Interviewer: The target is a C-type lysozyme inhibitor domain-containing protein from Photobacterium, with this sequence: MKAGCRKGWTRSFKVSLAAVLTIGSMPQAFADTTDARCDIHLPGSDKPSAQYLCVFSQRQGYITIERDDGVYYDFTPVGETPGNYKDSRGYPVYRQSGLGQKGLIFKLQEESVYVYWDTSELE

The starting nanobody, numbered sequentially along its chain, is: EVQLLESGGGEVQPGGSLRLSCAASGFTFSDSIMSWYRQAPGKQREWVSHISRSGRTRYAESVKGRFTISRDNAKNTLYLQMSSLRAEDTAVYYCARHEPNEWGFTLVWGQGTLVTVKP

Designer: Every structure and binding verdict here comes from a computed prediction of the interface, not from measurement.

Interviewer: Does H50Y, in CDR2, give the target a stronger partner than our first template, the starting design?

Designer: No, a weaker one is predicted. Binder H50 rests against target T33 and T34 and hydrogen-bonds to the T33 backbone. The mutant cannot be placed reliably, so I can only infer that tyrosine's longer ring fits this polar spot less well.

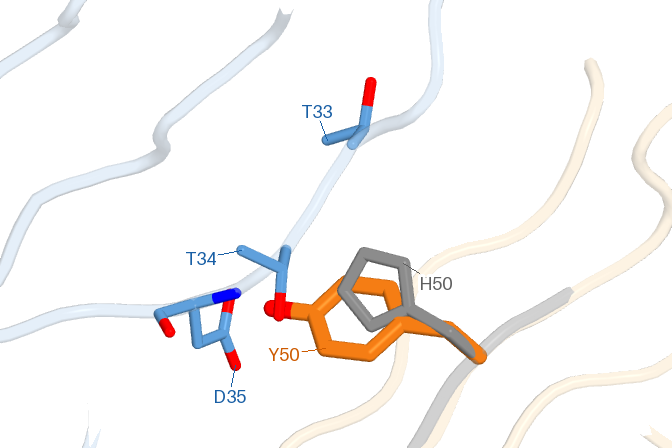
Binder H50Y is overlaid on the template pose near target T33, T34 and D35, with the old side chain gray, the new orange and target residues blue. In every panel, a dashed line is a polar contact in that particular model; the text goes by what most predictions agree on, which may be fewer bonds.

Interviewer: Are I33T in CDR1 and R58L in CDR2 tolerated together without loss of affinity?

Designer: Yes, predicted affinity is about unchanged, and the template stays. Binder position 33 only grazes the target either way. L58 keeps arginine's contact with target V55 but loses its salt bridge to D35, while binder Q44 gains a hydrogen bond to the target Q28 backbone. That salt bridge seems dispensable in this combination.

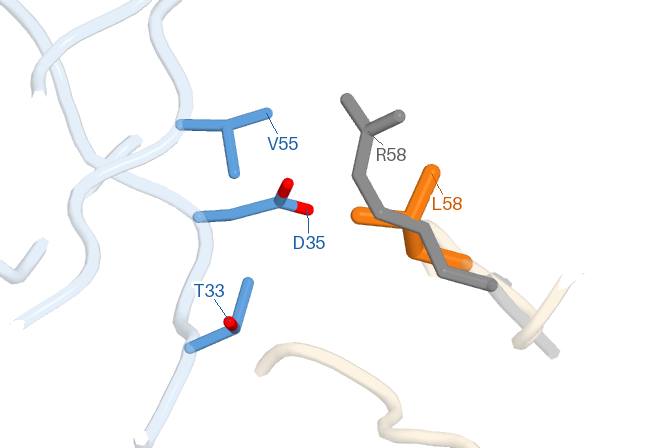
Binder R58L is shown with target T33, D35 and V55.

Interviewer: True or false: with G104W and F105Y in CDR3, the nanobody no longer binds as well as the template.

Designer: True, it is predicted to bind far less well. Binder F105 lies against target D32, T33, T34, F56 and Q58, while G104 skims F56, Q58, L104 and W117 of the target. No dependable pose emerges for the mutant. Crowding is plausible, but either mutation could be responsible.

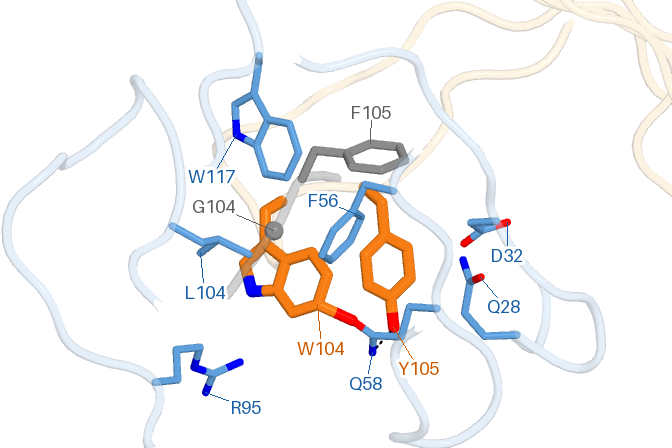
Binder G104W and F105Y are shown with target D32, F56, Q58, L104 and W117.

Interviewer: Does W103Y, also in CDR3, weaken or strengthen the association?

Designer: It strengthens it in the prediction, and this mutant becomes the template. Binder W103 leans on target P82 and R95, and tyrosine keeps both while adding G83. The smaller ring may settle more closely against that stretch. Elsewhere, binder R58 gains packing against target D35, and binder R56 leaves target L53.

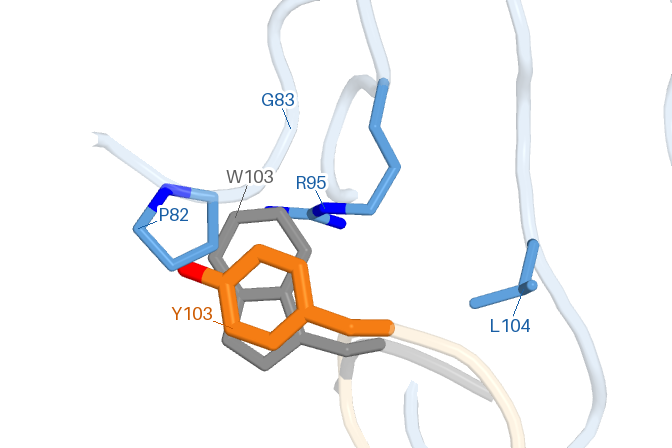
Binder W103Y is shown with target P82, G83 and R95, the old binder overlaid on the new pose.

Interviewer: With H50S, is binding tightened or loosened?

Designer: Loosened, by the look of the model. In this template, binder H50 touches target T34 and D35 and hydrogen-bonds to D35, whereas serine hardly reaches target T33. With both a larger and a smaller residue faring worse, histidine seems to offer a suitable reach and polarity.

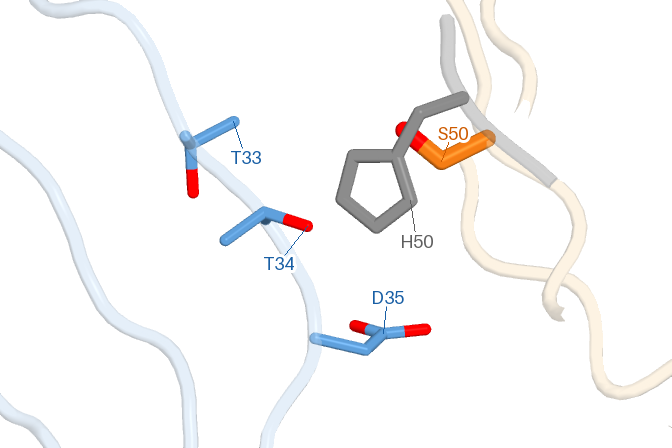
Binder H50S is shown with target T33, T34 and D35.

Interviewer: Is R53K in CDR2, with N101G in CDR3, a gain-of-affinity change?

Designer: Yes, predicted affinity improves, and both enter the template. Lysine preserves arginine's salt bridge to target D118 and adds a hydrogen bond to S120. Binder N101 only brushes target L104, but G101 makes a backbone hydrogen bond to target W117, perhaps because glycine lets the loop bend more freely. Other contacts rearrange too, with binder R58 losing its salt bridge to target D35. Neither mutation can take sole credit.

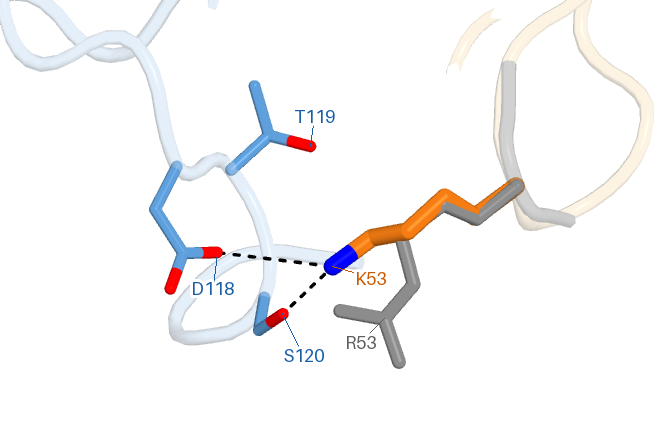
Binder R53K is shown with target D118, T119 and S120, the old binder overlaid on the new pose.

Interviewer: Do S54I in CDR2 and L107R in CDR3 give the target a stronger partner than the template?

Designer: No, a far weaker one is predicted. Binder S54 hydrogen-bonds to target E123, and binder L107 sits against target D32. Isoleucine removes the serine hydroxyl, and arginine puts a long, charged chain in place of a hydrophobic one. Without a trustworthy pose, I cannot say which matters more.

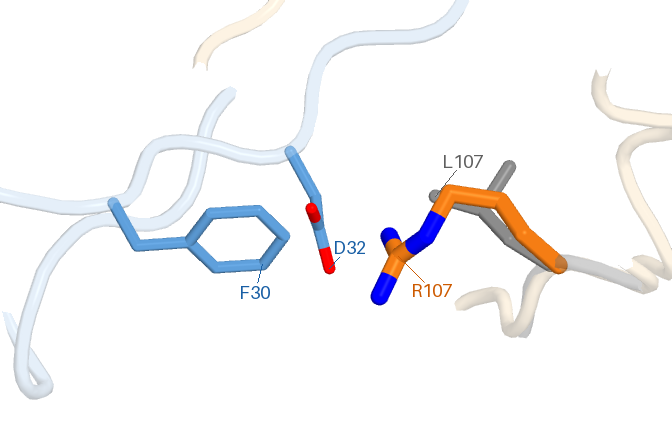
Binder L107R is overlaid on the template pose near target F30 and D32.

Interviewer: Is F105Y alone tolerated without loss of affinity?

Designer: No, predicted affinity falls sharply. Binder F105 nestles among target D32, T33, T34, F56 and W117, and the mutant has no convincing placement. Tyrosine adds only a hydroxyl, which suggests that this site lacks either room or a hydrogen-bond partner for it.

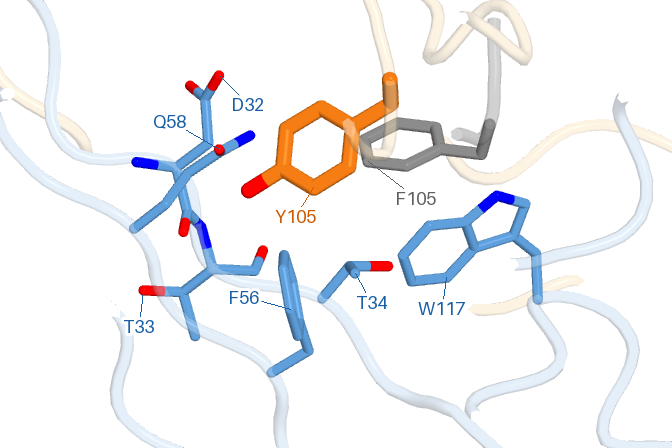
Binder F105Y is shown with target D32, T33, T34, F56 and W117.

Interviewer: True or false: with S52Y in CDR2 and G104E, binding falls below that of the template.

Designer: True, modelled binding is far poorer, and the pose is uncertain. In the template, binder S52 hydrogen-bonds to target E123, and binder G104 lies just beside target L104 and W117. Tyrosine may be too long to keep that bond, and glutamate may bury a charge beside hydrophobic groups, but the effects are not separated.

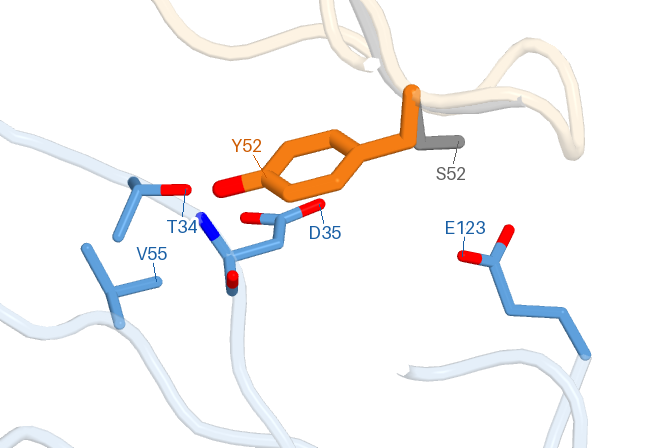
Binder S52Y is overlaid on the template pose near target T34, D35, V55 and E123.

Interviewer: Does H50K, paired with P100W in CDR3, weaken or strengthen the association?

Designer: It greatly weakens the predicted association. The template has binder H50 hydrogen-bonded to target D35 and binder P100 against target W117. The mutant's contacts cannot be read reliably. Lysine might suit an aspartate but lacks histidine's flat shape, while tryptophan adds bulk and removes proline's restraint on the loop. Either could hurt.

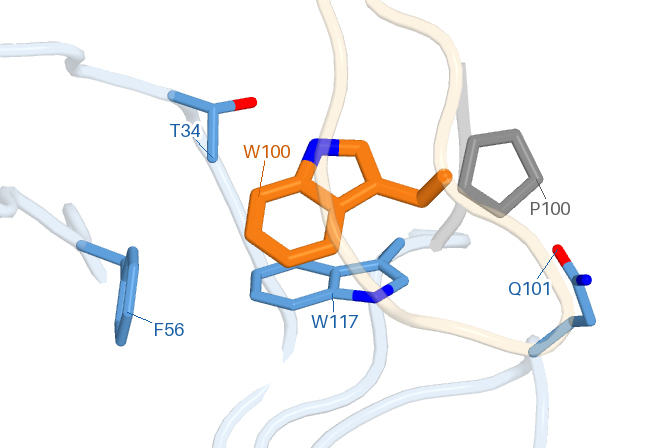
Binder P100W is overlaid on the template pose near target T34, F56, Q101 and W117.

Interviewer: With G101M and G104L, is binding tightened or loosened?

Designer: Much loosened in the prediction, with no settled pose. Both binder glycines lie by target W117, and G101 bonds to it through the backbone. My inference is that this loop needs the flexibility or the small size of glycine at one or both positions.

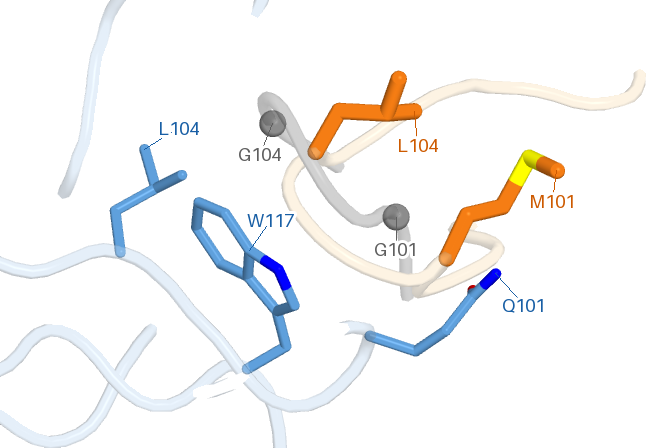
Binder G101M and G104L are overlaid on the template pose near target Q101, L104 and W117.

Interviewer: Is R58Y with L107Y a gain-of-affinity change?

Designer: No, it greatly reduces computed affinity. In the template, binder R58 contacts target V55, and binder L107 contacts target D32. Rigid aromatic rings may fit poorly at these spots, but the mutant's position is too uncertain for contacts to explain the loss.

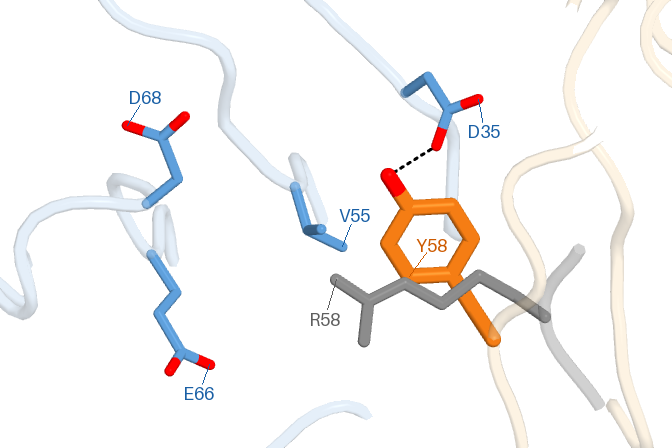
Binder R58Y is shown with target D35, V55, E66 and D68.

Interviewer: Do H98S and G104L, both in CDR3, make a stronger partner for the target?

Designer: No, a much weaker one is expected, and its pose is unresolved. Binder H98 touches and hydrogen-bonds to target T34, which serine may be too short to reach. Leucine also adds bulk near target L104 and W117. Every mutant replacing binder G104 fares badly, though always alongside another mutation.

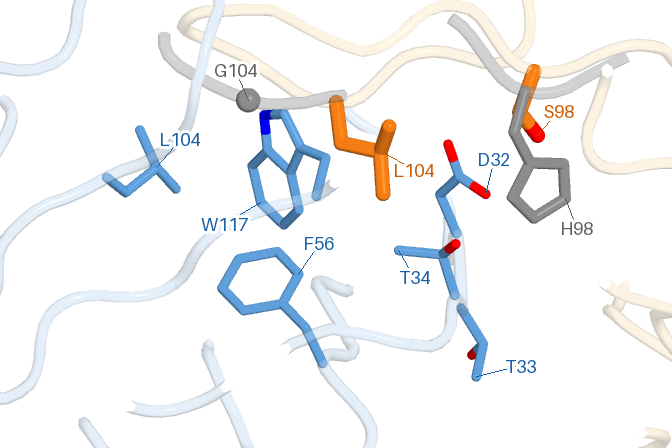
Binder H98S and G104L are shown with target T34, F56, L104 and W117.

Interviewer: Is F105L tolerated without loss of affinity?

Designer: Yes, and predicted affinity even improves, so it joins the template. Leucine keeps the packing against target D32, T33 and T34, gives up F56 and W117, and makes a backbone hydrogen bond to target Q58. Binder W47 gains a backbone bond with target A29, and binder R58 regains its salt bridge to target D35. Given the tyrosine result, a smaller hydrophobic residue seems to let the surfaces seat better.

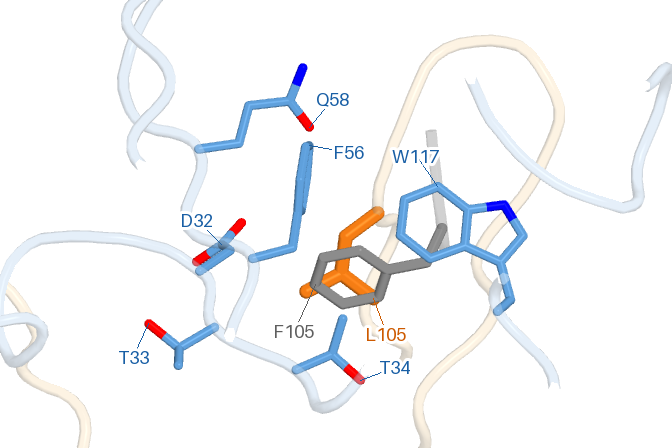
Binder F105L is shown with target D32, T33, T34, F56, Q58 and W117.

Interviewer: True or false: with K53N, the nanobody no longer binds as well as the template.

Designer: True, predicted binding is far weaker. Binder K53 forms a salt bridge with target D118, whereas the shorter, neutral asparagine merely grazes T119. Binder R56 also loses its bridge to target D35. Since arginine and lysine both reach target D118, a long, positive side chain appears important here.

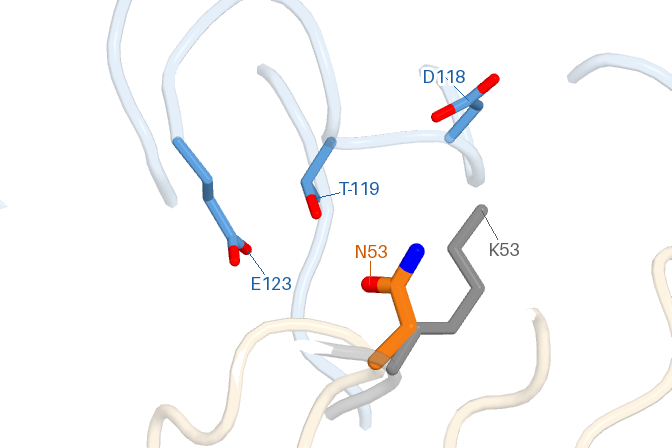
Binder K53N is shown with target D118, T119 and E123.

Interviewer: Does L107R alone weaken or strengthen the association?

Designer: It weakens it severely in the model. Arginine turns leucine's packing against target D32 into a salt bridge, but the pose shifts. Binder Y37 and W47 lose their bonds to the target backbone at T33 and A29, and binder P100 leaves target W117. The new charge pair apparently cannot make up for that disruption.

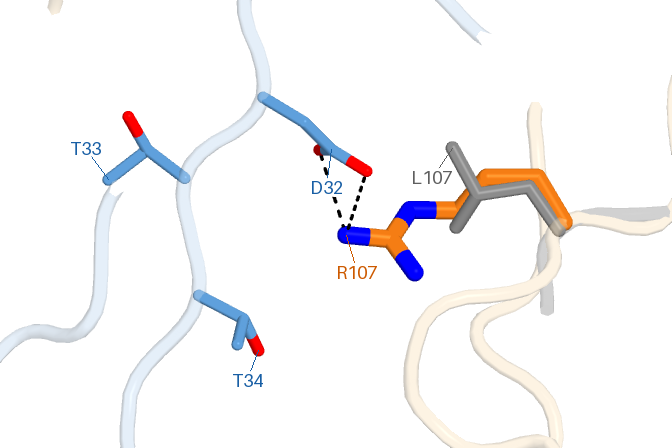
Binder L107R is shown with target D32, T33 and T34, the old binder overlaid on the new pose.

Interviewer: With G101P, is binding tightened or loosened?

Designer: Greatly loosened, going by the prediction. Glycine's backbone hydrogen bond to target W117 disappears, and proline only brushes target Q101 and W117. The binder shifts, and its R58 loses the salt bridge to target D35. Proline has no backbone NH and restricts the loop's shape, either of which could explain this.

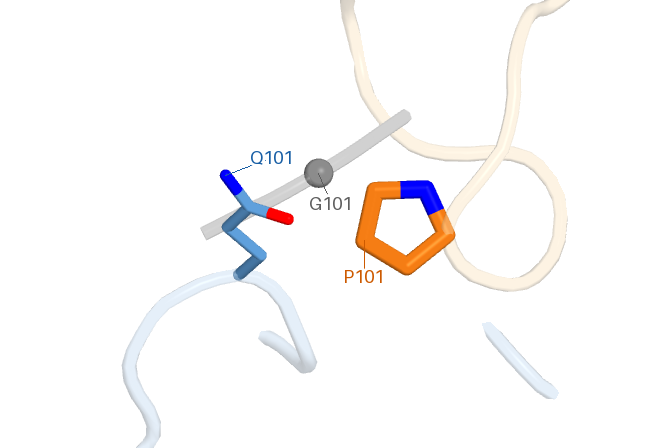
Binder G101P is shown with target Q101, the old binder overlaid on the new pose.

Interviewer: Which design is best overall?

Designer: The one carrying R53K, N101G, W103Y and F105L. It is predicted to bind far better than the start, with moderate confidence in its interface: EVQLLESGGGEVQPGGSLRLSCAASGFTFSDSIMSWYRQAPGKQREWVSHISKSGRTRYAESVKGRFTISRDNAKNTLYLQMSSLRAEDTAVYYCARHEPGEYGLTLVWGQGTLVTVKP

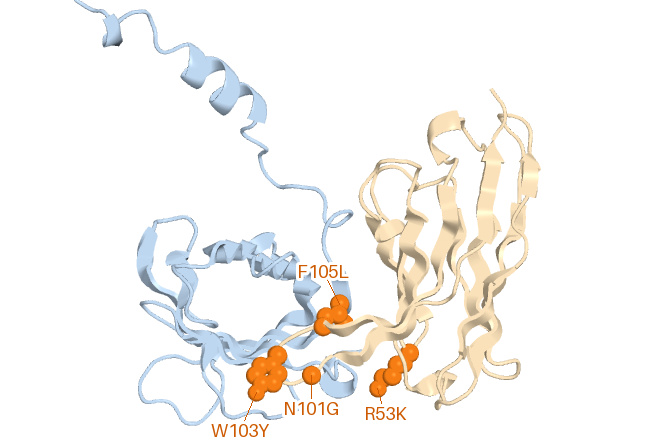
The final complex has the target in pale blue, the binder in pale orange and side chains that differ from the start as orange spheres.

Interviewer: What does this target want from a binder?

Designer: The predictions favor a positive, polar CDR2 facing the target's acidic residues. That means lysine or arginine at binder position 53 for target D118, and histidine at 50 against target T33 to D35. Binder S54, R56 and R58 add polar contacts among target D35, D68 and E123, while framework Y37 and W47 hold the target backbone.

In CDR3, they favor tyrosine over tryptophan at 103, leucine over an aromatic ring at 105, and leucine at 107. They also support keeping H98 against target T34, P100 against target W117, and glycine at 101 and 104, although the evidence for 98, 100 and 104 comes only from paired mutations.

They argue against serine or tyrosine at binder position 50, asparagine at 53, proline at 101, tyrosine at 105 and arginine at 107, where even a new salt bridge comes with a poorer overall fit.